Scientist: What is this target, and what are we starting from?

Colleague: It is a bacterial protein with a DUF4325 domain, that is, a domain of unknown function. The binder is an antibody Fv, a VH paired with a VL.

Target: MELKKILGSSLATNPKQGKSFFSSLNKAAKGSNEIEISFEGIELLSSAFLNESIGKFVMMFPDKESNVKFIYPSDQPIFETKVNDVLDNVKMGDKYDEWLENAQTH

Scientist: And here is the starting binder, numbered sequentially along each chain.

Starting VH and VL: VH: QVQLVETGGGLVQPGGSLRLSCEASEIIISRHYMTWVRQAPGKGLEWVSLIKRDGSTDLSDSLKGRFTVSRDNSKNTMNLEMNSLRAGDTAVYYCARASPRPSWGMDVWGQGTTVTVSS VL: AIQLTQSPSSLSASVGDRVTITCQATHDVNLYLNWYQQKPGKAPKLLIYDVFTLHTGVPSRFSGSGFGTTFTFTISSLQPEDIATYFCHQTFSSPSIFGPGTKVEIK

Predicted complex (target, then binder):
């Protein structure tokens, strides 16, 4: 999955785009055992976008985290740091505990 | 509802000591980065200290050796030990949560406790 | 350590005016730049994080822009309840530094 192509933009900063990308992740997860996400051509990447997309996906489907691979542009080393921070924080906040409680009521 | 409540402020003479406490409810402080931020009368916000989830701490360079931050997980409290107080330490002291969502912003603040250092 | 400046230090504007505040960092902070509102006698309130993103419950008249070292905070139509001091805040590196603040008043 090429993020720039899916967003139609080099800017990944809008939470609404994050929700849209989350939908694309759900579709890809149904059709494949592995998901590869490429950040090639992305110029700006915010934690707000990542939390609504990749963060939400791993929060809702923790067993699928190991199936997601990332391709980072070599000129943007901060992107890997941002993704790792989002993934590390999925399991540590009050919102994560809240999400687990909601899932148990379904 | 999530609450942070600071206590322990008061009037103290220069060279004196105070211990501030921040008590949290509806959150587990050991799961978050917790901070102390102070504001002198009519001035801006000044970061004082951080305690991370693993218990490691960081303090403003100018306050090292005089101030110590600690956490008591059994009481769900964060503490600030203030020694060798000066007039320049007069401020409202806030405790705050720095959350990874939203992006290490300080999204929960206490009401503050006032420290006055006066001769 | 990273230092932040804000301009102007204070401003007066009429209700309905567009208000713009600039924050500058001495070092590249990427998108790790937040904005707070503080009313007299109250604790600060987070308004904007990641430069662009409104915190929950924040009115849409507030917005942010920028990247790297230069950031802008805008109130599109100033309201009486927006009388406050506004602070930028970097979370790129420790110590997490606040700007000096901008006081906003009604004419």
């Amino acid at each position: 999955m090429e993020l720039k192509k899916i967003l139609g933009s080099s800017l990944a900063t809008n939470p609404k785009q994050g929700k849209s990308f989350f939908s694309s992740l759900n579709k890809a997860a149904k059709g494949s055992n592995e998901i590869e996400i490429s950040f090639e051509g992305i110029e700006l990447l915010s934690s707000a976008f990542l939390n609504e997309s990749i963060g939400k996906f791993v929060m809702m489907f923790p067993d699928k985290e190991s199936n997601v691979k990332f391709i980072y542009p070599s000129d943007q080393p901060i992107f890997e740091t941002k993704v790792n921070d989002v993934l590390d924080n999925v399991k540590m906040g009050d919102k994560y505990d809240e999400w687990l409680e909601n899932a148990q009521t379904h | 509802q999530v609450q942070l409540v600071e206590t322990g402020g008061g009037l103290v003479q220069p060279g004196g000591s105070l211990r501030l406490s921040c008590e949290a409810s509806e959150i587990i402080i050991s799961r978050h980065y917790m901070t102390w931020v102070r504001q002198a009368p009519g001035k801006g916000l000044e970061w004082v200290s951080l305690i991370k989830r693993d218990g490691s701490t960081d303090l403003s360079d100018s306050l090292k050796g005089r101030f110590t931050v600690s956490r008591d997980n059994s009481k769900n409290t964060m503490n600030l030990e203030m020694n060798s107080l000066r007039a320049g330490d007069t401020a409202v002291y806030y405790c705050a949560r720095a959350s990874p969502r939203p992006s290490w912003g300080m999204d929960v603040w206490g009401q503050g406790t006032t420290v006055t250092v006066s001769s | 350590a990273i230092q932040l400046t804000q301009s102007p230090s204070s401003l007066s504007a009429s209700v309905g005016d567009r208000v713009t505040i600039t924050c500058q960092a001495t070092h590249d902070v990427n998108l790790y730049l937040n904005w707070y509102q503080q009313k007299p006698g109250k604790a600060p309130k987070l308004l904007i994080y990641d430069v662009f993103t409104l915190h929950t419950g924040v009115p849409s008249r507030f917005s942010g822009s920028g990247f790297g070292t230069t950031f802008t905070f805008t109130i599109s139509s100033l309201q009486p309840e927006d009388i406050a001091t506004y602070f930028c805040h970097q979370t790129f590196s420790s110590p997490s530094i606040f700007g000096p603040g901008t006081k906003v008043e009604i004419k």

Where does it sit?

Colleague: On two neighbouring patches of the target. VH faces an acidic stretch that includes D85, D88, D94 and D97, with N89 and M92 among them. VL covers the loop and helix start from L44 to A48, and reaches I78 and K82. Both the structures and the verdicts we discuss are computed; nobody has measured an affinity here.

Scientist: The first step pairs VH P100F, in CDR-H3, with VL Y49L, in the framework beside CDR-L2. Would you call the result a stronger or weaker binder?

Colleague: Much weaker, by prediction, so the starting design remains the incumbent. There, VH P100 packs against target N89 and VL Y49 against target A48. With both substitutions the model no longer places the complex with confidence, so there are no new contacts to read. Phenylalanine is far bulkier than proline and may crowd the loop, but the two changes can't be separated.

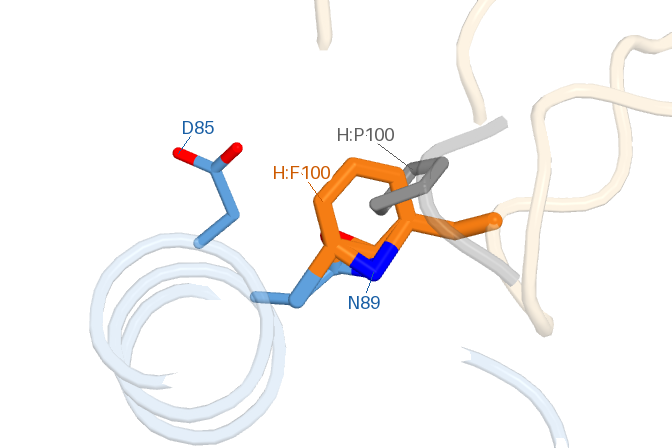
VH P100F near target D85 and N89, with the old side chain in gray, the new one in orange and the target in blue. Here and below, any dashes link polar atoms that lie close in one sampled model; the text goes by what most predictions agree on, which may be fewer bonds.

Scientist: Next, two CDR-H3 substitutions in VH, P100A/S103A. Does this reduce how well the binder holds onto the target?

Colleague: No, the predicted hold becomes firmer, and this pair is carried forward as the new incumbent. Oddly, the direct contacts shrink: A100 only grazes N89, and A103 loses the slight touch S103 had on S47. Elsewhere, VL Y32 now packs on I78 as well as K82, while VL D50 stops packing on A48. Smaller side chains may let the loop settle better, though the contacts don't prove it.

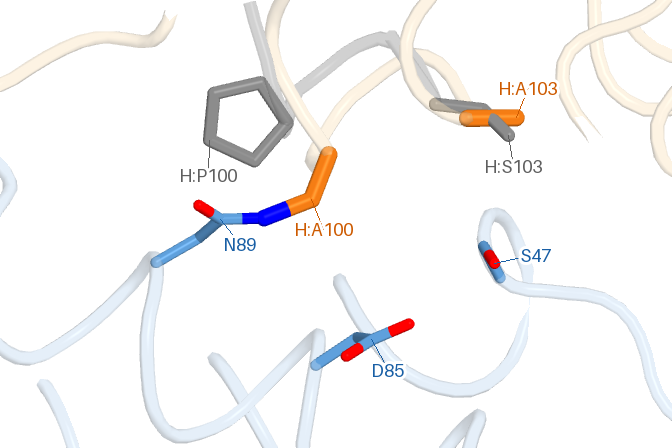
VH P100A and S103A, with target S47, D85 and N89.

Scientist: Now a single substitution in CDR-L1, VL Y32F, which removes only a hydroxyl. Is predicted binding lower or higher?

Colleague: Much lower, and the incumbent stays. Y32 packs on target I78 and K82; with F32 the complex has no reliable predicted placement. The aromatic ring is still there, so the missing polar hydroxyl is the likely culprit. Even so, no hydrogen bond from Y32 to the target was modelled, and the contacts alone don't explain so large a drop.

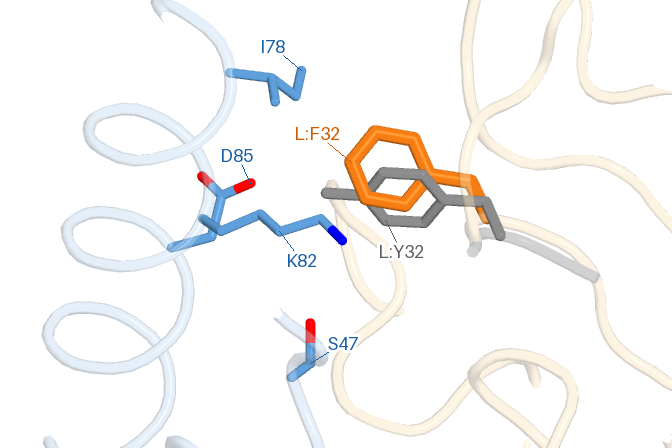
VL Y32F, with target S47, I78, K82 and D85.

Scientist: Then three together: VH R31N in CDR-H1, VH R101Q in CDR-H3 and VL F92D in CDR-L3. Stronger or weaker?

Colleague: Much weaker, as predicted, and the incumbent is kept. R31 makes a salt bridge with target D97, R101 lightly touches N89, and VL F92 packs on I78. The altered complex can't be placed reliably. Two of the substitutions remove positive charge facing an acidic surface, which probably hurts, but none of the three can be blamed alone.

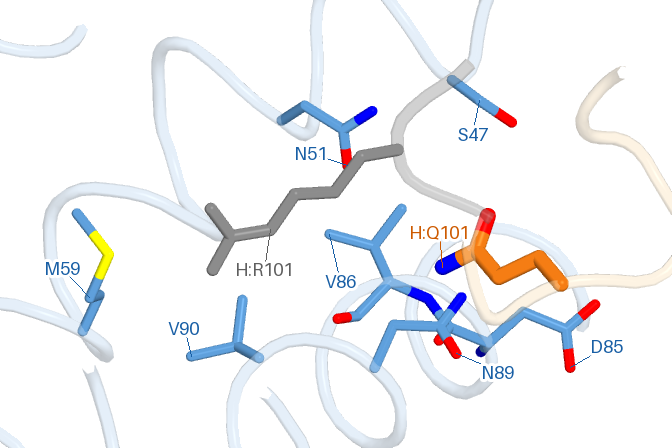
VH R101Q laid onto the earlier design's pose, with target S47, N51, M59, D85, V86, N89 and V90.

Scientist: Back to CDR-L1 with VL Y32L on its own. Does that loosen the hold?

Colleague: Yes, the predicted hold is greatly reduced, so the incumbent is unchanged. Again, the packing on target I78 and K82 gives way to a complex the model can't position with confidence. Leucine is greasy but has neither ring nor hydroxyl. Set beside Y32F, this suggests that hydrophobic bulk can't stand in for tyrosine here.

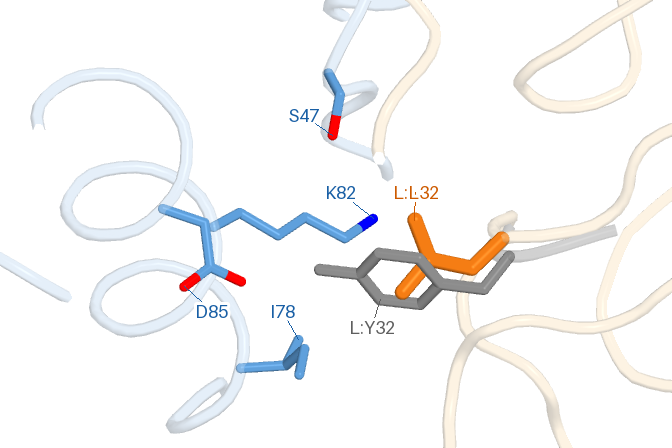
VL Y32L, with target S47, I78, K82 and D85.

Scientist: The next step joins VH H32N in CDR-H1, VH S99N in CDR-H3 and VL N30D in CDR-L1. Is predicted binding lower or higher?

Colleague: Higher, and all three substitutions enter the incumbent. VH N32 hydrogen-bonds to target D94, which H32 only brushed. VL D30 keeps N30's packing on I78 and swaps a hydrogen bond to K82 for a salt bridge. N99 makes no steady contact. VH R53 also gains a salt bridge with D88, and R31 a hydrogen bond to the backbone of M92. An acidic side chain suits K82's positive charge, though the gain belongs to the set.

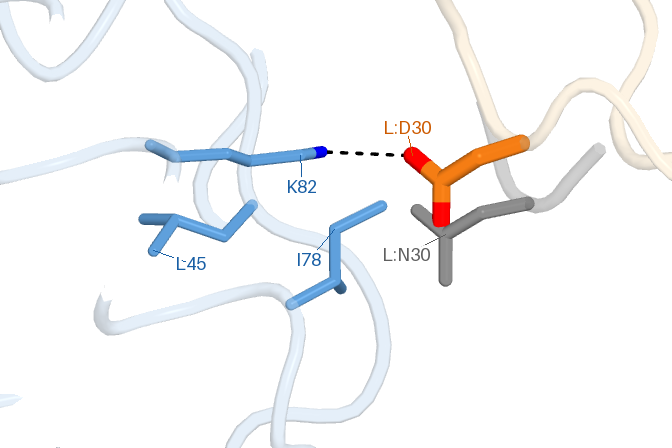
VL N30D, with target L45, I78 and K82.

Scientist: What about three arginines in VH, R31T/R53L/R101F, spread over all three CDRs? Stronger or weaker?

Colleague: Weaker, by prediction; the incumbent holds. T31 loses R31's packing on target M92 and its hydrogen bonds to the backbone of M92 and G93. L53 still packs on M92 but gives up the salt bridge with D88 and the hydrogen bond to N89. F101 gains packing on N51, Y96 and W99, and the whole pose shifts. The new greasy contact probably doesn't repay the lost charge.

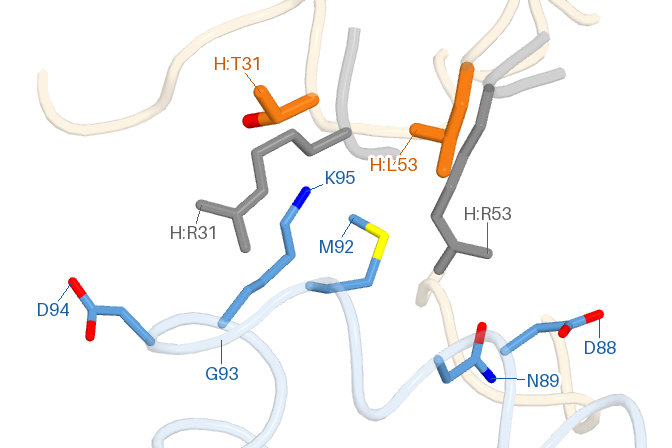
VH R31T and R53L, with target D88, N89, M92, G93, D94 and K95.

Scientist: Another arginine, alone this time: VH R97G in CDR-H3. Does it reduce the hold?

Colleague: No, the predicted hold is essentially unaffected, and the incumbent is retained. That is surprising, because R97's salt bridge with target D94 disappears. So do R31's packing on M92, N32's hydrogen bond to D94 and R53's salt bridge with D88. The contacts don't explain why this costs so little.

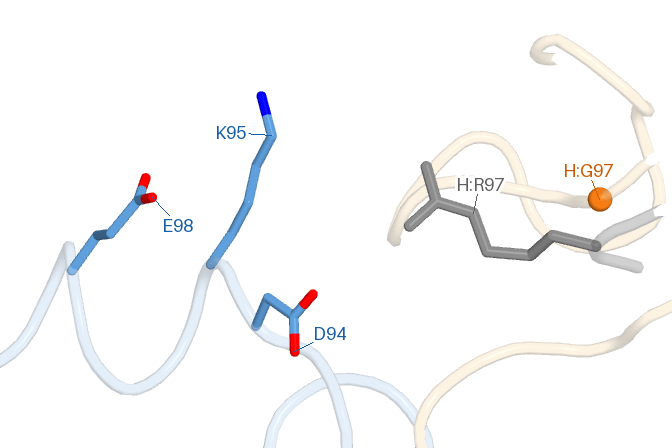
VH R97G, with target D94, K95 and E98.

Scientist: Now VH N99D in CDR-H3 with VL Y32D in CDR-L1 and VL Y49I in the framework. Is predicted binding lower or higher?

Colleague: Lower, so the incumbent carries on. VL D32 does form a salt bridge with target K82, but I49 loses Y49's packing on A48, and D99 touches nothing steadily, just like N99. VH R31 trades its M92 contacts for a salt bridge with D94, and N32 loses its hydrogen bond there. One extra ion pair apparently can't make up for two lost tyrosines.

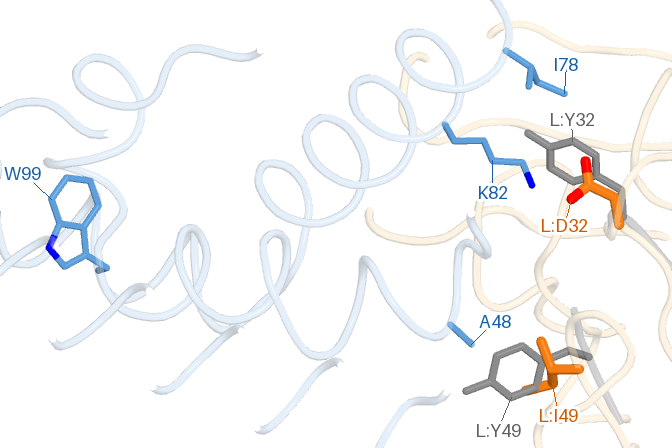
VL Y32D and Y49I, with target A48, I78, K82 and W99.

Scientist: Next, VH R31S in CDR-H1, VL L31F in CDR-L1 and VL T53I in CDR-L2. Stronger or weaker?

Colleague: Weaker, as modelled, and the incumbent stays. VL F31 actually spreads over target T13, L44, L45 and S46, where L31 packed on S46 alone, and I53 adds P15 to A48. But VH S31 loses R31's contacts with M92 and G93, finding only Y96. The pose shifts, VH N32 loses its hydrogen bond to D94, and VL D50 loses its grip on S47. Added hydrophobic area probably can't offset those polar losses.

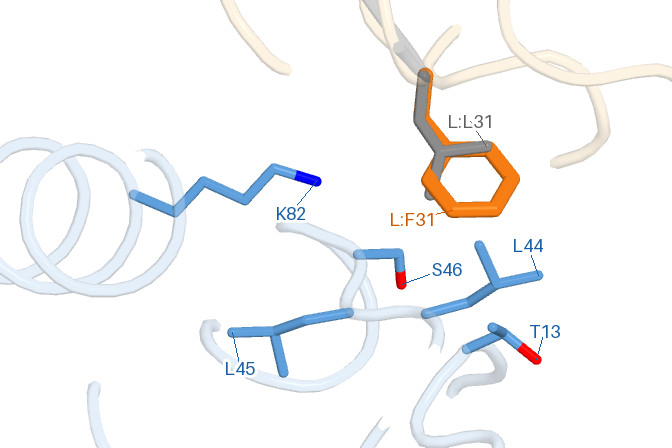
VL L31F, with target T13, L44, L45, S46 and K82.

Scientist: Then VH N99Q in CDR-H3 with VL Y49R in the framework. Does this pair loosen the hold?

Colleague: Yes, the predicted hold drops sharply; the incumbent is untouched. Q99 only grazes target N89, and R49 makes no steady contact where Y49 packed on A48. VH R31 also loses its M92 contacts, and R53 its salt bridge with D88. A charged side chain is probably a poor replacement for a ring beside small, nonpolar A48, though the pair can't be untangled.

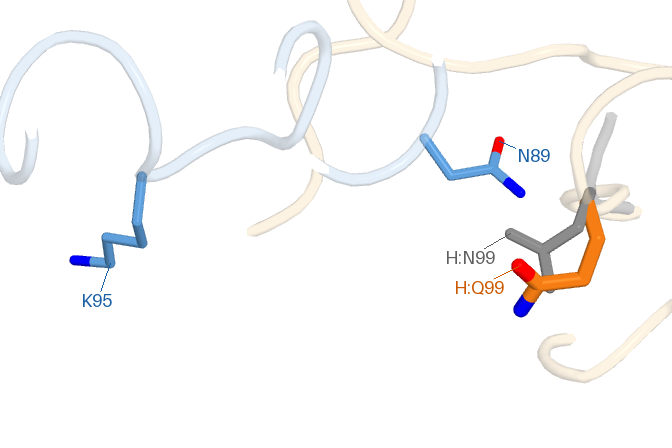
VH N99Q, with target N89 and K95.

Scientist: A single CDR-H3 substitution now, VH P102V, at a residue with no steady target contact. Is predicted binding lower or higher?

Colleague: Much higher, and P102V joins the incumbent. V102 doesn't touch the target steadily either, so the effect must be indirect. The pose shifts: A100 now packs on target D85, and R101 packs on N51 and hydrogen-bonds to it through its own backbone. R31 gives up its M92 contacts. Proline stiffens a backbone, so valine may let the loop reach a better shape.

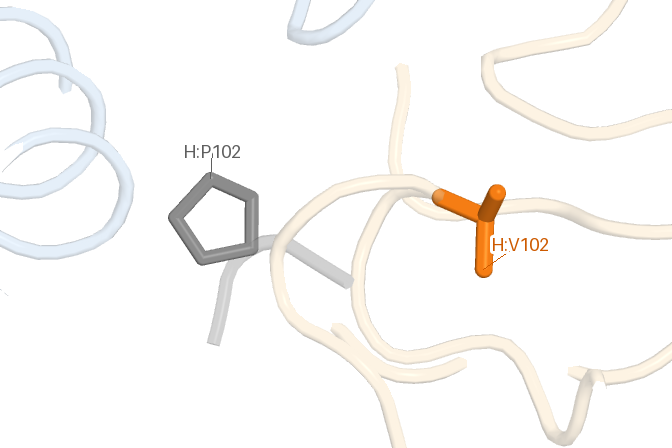
VH P102V, with the old binder laid onto the new pose and no target residue close enough to draw.

Scientist: On that design, VH E26S in CDR-H1 with VL L31F in CDR-L1. Stronger or weaker?

Colleague: Much weaker, by prediction, so the incumbent remains. E26 only brushes target D94 and D97, while VL L31 packs on L44 and S46. After the substitutions the complex has no trustworthy placement. Phenylalanine may be too large for the leucine's place in this pose, but the contacts can't settle which change does the damage.

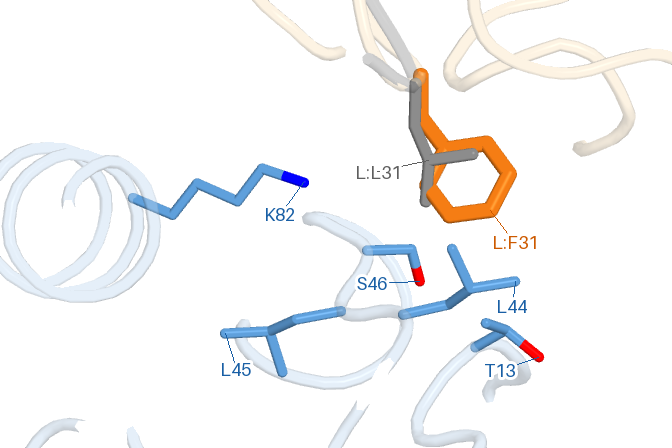
VL L31F, with target T13, L44, L45, S46 and K82.

Scientist: Next comes VH I27V in CDR-H1 and VH W104N in CDR-H3, with VL Y32V in CDR-L1. Does the hold suffer?

Colleague: Yes, the predicted hold falls steeply, and the incumbent stands. W104 packs on target D85 and hydrogen-bonds to it; N104 does neither steadily. VL V32 loses Y32's packing on I78 and K82. V27 still brushes D94. VL F92 gains I78 and T53 gains P15, yet the pose shifts and A100 leaves D85. Losing two large aromatic side chains is the likeliest reason.

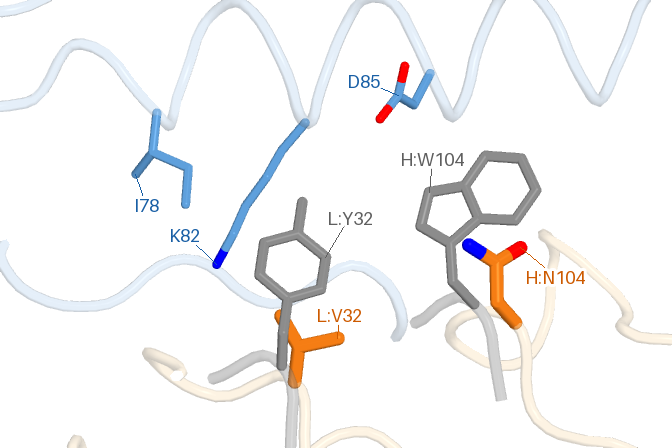
VL Y32V and VH W104N, with target I78, K82 and D85.

Scientist: Now VH R101L/A103S in CDR-H3 with VL F52L in CDR-L2. Is predicted binding lower or higher?

Colleague: Much lower; the incumbent is kept. L101 retains the backbone hydrogen bond to target N51 and packs more widely, on N51, V86, N89 and K95. S103 brushes S47 just as A103 did. VL L52 barely reaches T13, where F52 packed, and VL L31 lets go of L44. Losing arginine's positive charge near an acidic surface may matter, but the contacts don't account for the size of the fall.

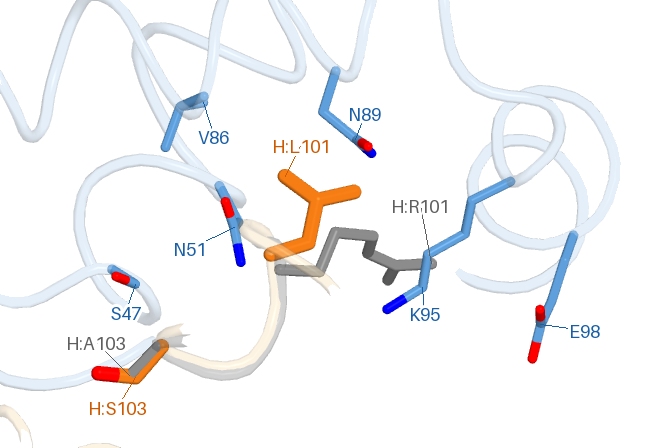
VH R101L and A103S, with target S47, N51, V86, N89, K95 and E98.

Scientist: Then VH N32G in CDR-H1 with VL D50L in CDR-L2. Stronger or weaker?

Colleague: Much weaker, as predicted, leaving the incumbent in place. VL D50 packs on target S46 and S47 and hydrogen-bonds to the backbone of S47 and A48, whereas N32 only brushes D94. The new complex isn't placed with confidence. Leucine's side chain can't form those hydrogen bonds, so D50L is the likelier cause, though not an isolated one.

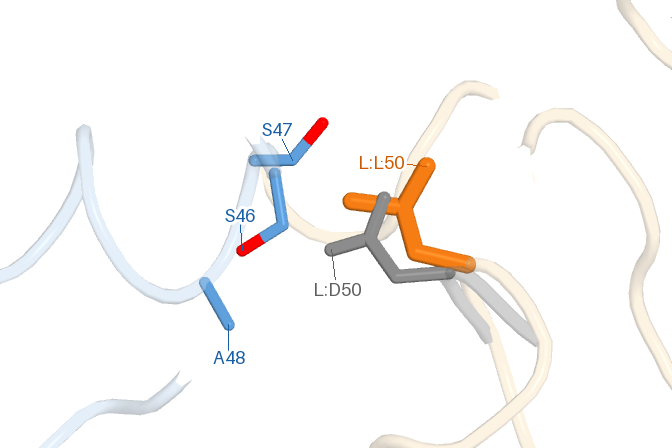
VL D50L laid onto the earlier design's pose, with target S46, S47 and A48.

Scientist: What of VH I27V/W104Y, in CDR-H1 and CDR-H3, with VL Y32E in CDR-L1? Does it reduce the hold?

Colleague: Yes, the predicted hold is reduced, and the incumbent stays. VH Y104 does well locally, keeping W104's packing and hydrogen bond at target D85 and adding a hydrogen bond to N89. VL E32, however, barely touches S47 and K82. The pose shifts: R31 gains a salt bridge with D97, while A100 leaves D85 and R101 stops packing on N51. Losing the tyrosine ring at VL 32 is the likelier problem.

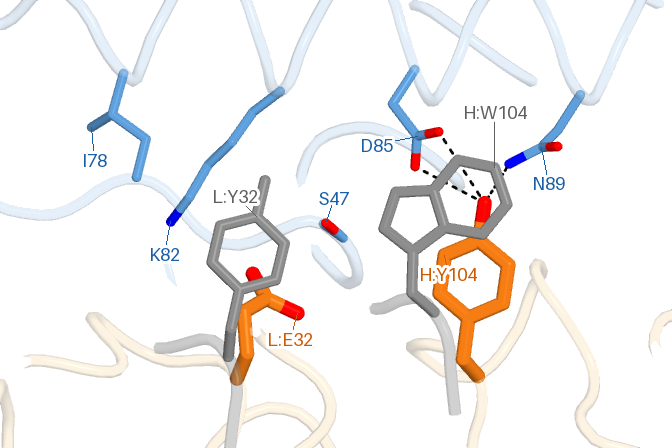
VH W104Y and VL Y32E, with target S47, I78, K82, D85 and N89.

Scientist: And VH A100T/A103L, both in CDR-H3? Is predicted binding lower or higher?

Colleague: Much lower, so the incumbent survives. T100 packs on target N89 and hydrogen-bonds to it through its backbone, but loses D85. L103 only brushes S47, as A103 did. The pose shifts, R53 loses its hydrogen bond to N89, and R101 swaps N51 for D94. Larger side chains may disturb this tightly fitted loop.

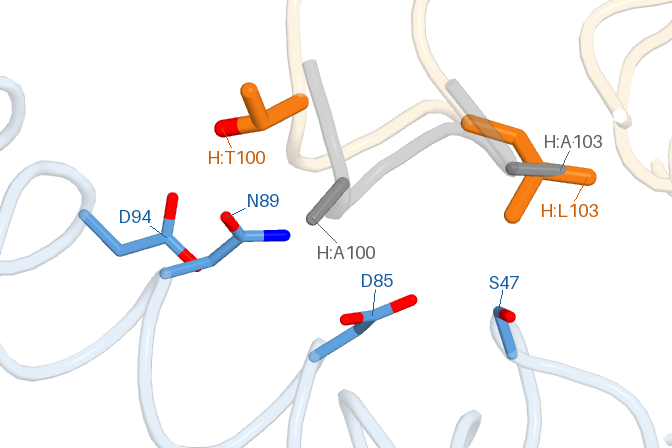
VH A100T and A103L, with target S47, D85, N89 and D94.

Scientist: So which design ends up best?

Colleague: The one reached with P102V. It carries VH H32N/S99N/P100A/P102V/S103A and VL N30D, and is predicted to be far stronger than the start.

Final VH and VL: VH: QVQLVETGGGLVQPGGSLRLSCEASEIIISRNYMTWVRQAPGKGLEWVSLIKRDGSTDLSDSLKGRFTVSRDNSKNTMNLEMNSLRAGDTAVYYCARANARVAWGMDVWGQGTTVTVSS VL: AIQLTQSPSSLSASVGDRVTITCQATHDVDLYLNWYQQKPGKAPKLLIYDVFTLHTGVPSRFSGSGFGTTFTFTISSLQPEDIATYFCHQTFSSPSIFGPGTKVEIK

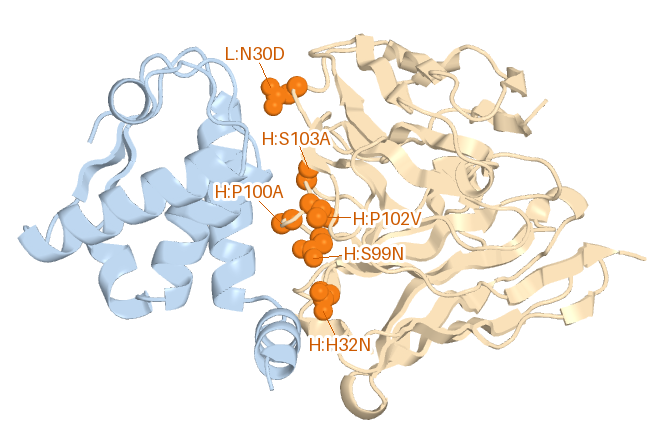
The whole final complex, target pale blue and binder pale orange, with the side chains that differ from the start as orange spheres.

Scientist: What, then, does this target want from a binder?

Colleague: On the VL side, the predictions most clearly favor tyrosine at 32, over I78 and K82. Phenylalanine and leucine each fail alone, and aspartate, valine and glutamate appear only in losing combinations. They also favor an acid at VL 30 to pair with K82, and aspartate at VL 50 to hold the backbone of S47 and A48. Tyrosine at VL 49, against A48, and leucine at VL 31, against L44 and S46, look worth keeping. Apart from VL 32, that evidence comes from combined substitutions.

Scientist: And on the VH side?

Colleague: Positive charge suits the acidic surface. Every step that replaces R31, R53 or R101 is predicted to be weaker, though always alongside other changes. R97 is the exception: glycine there costs almost nothing, despite the lost salt bridge. A large aromatic that can hydrogen-bond to D85 looks right at 104. In CDR-H3, small residues at 100 and 103 fit best so far, and valine at 102 is clearly preferred to proline, without touching the target.

Scientist: What should a designer avoid?

Colleague: Bulk at VH 100, and trading well-placed polar or charged groups for greasy area. Several losing steps gain contacts, so a longer contact list isn't in itself a sign of a better predicted binder.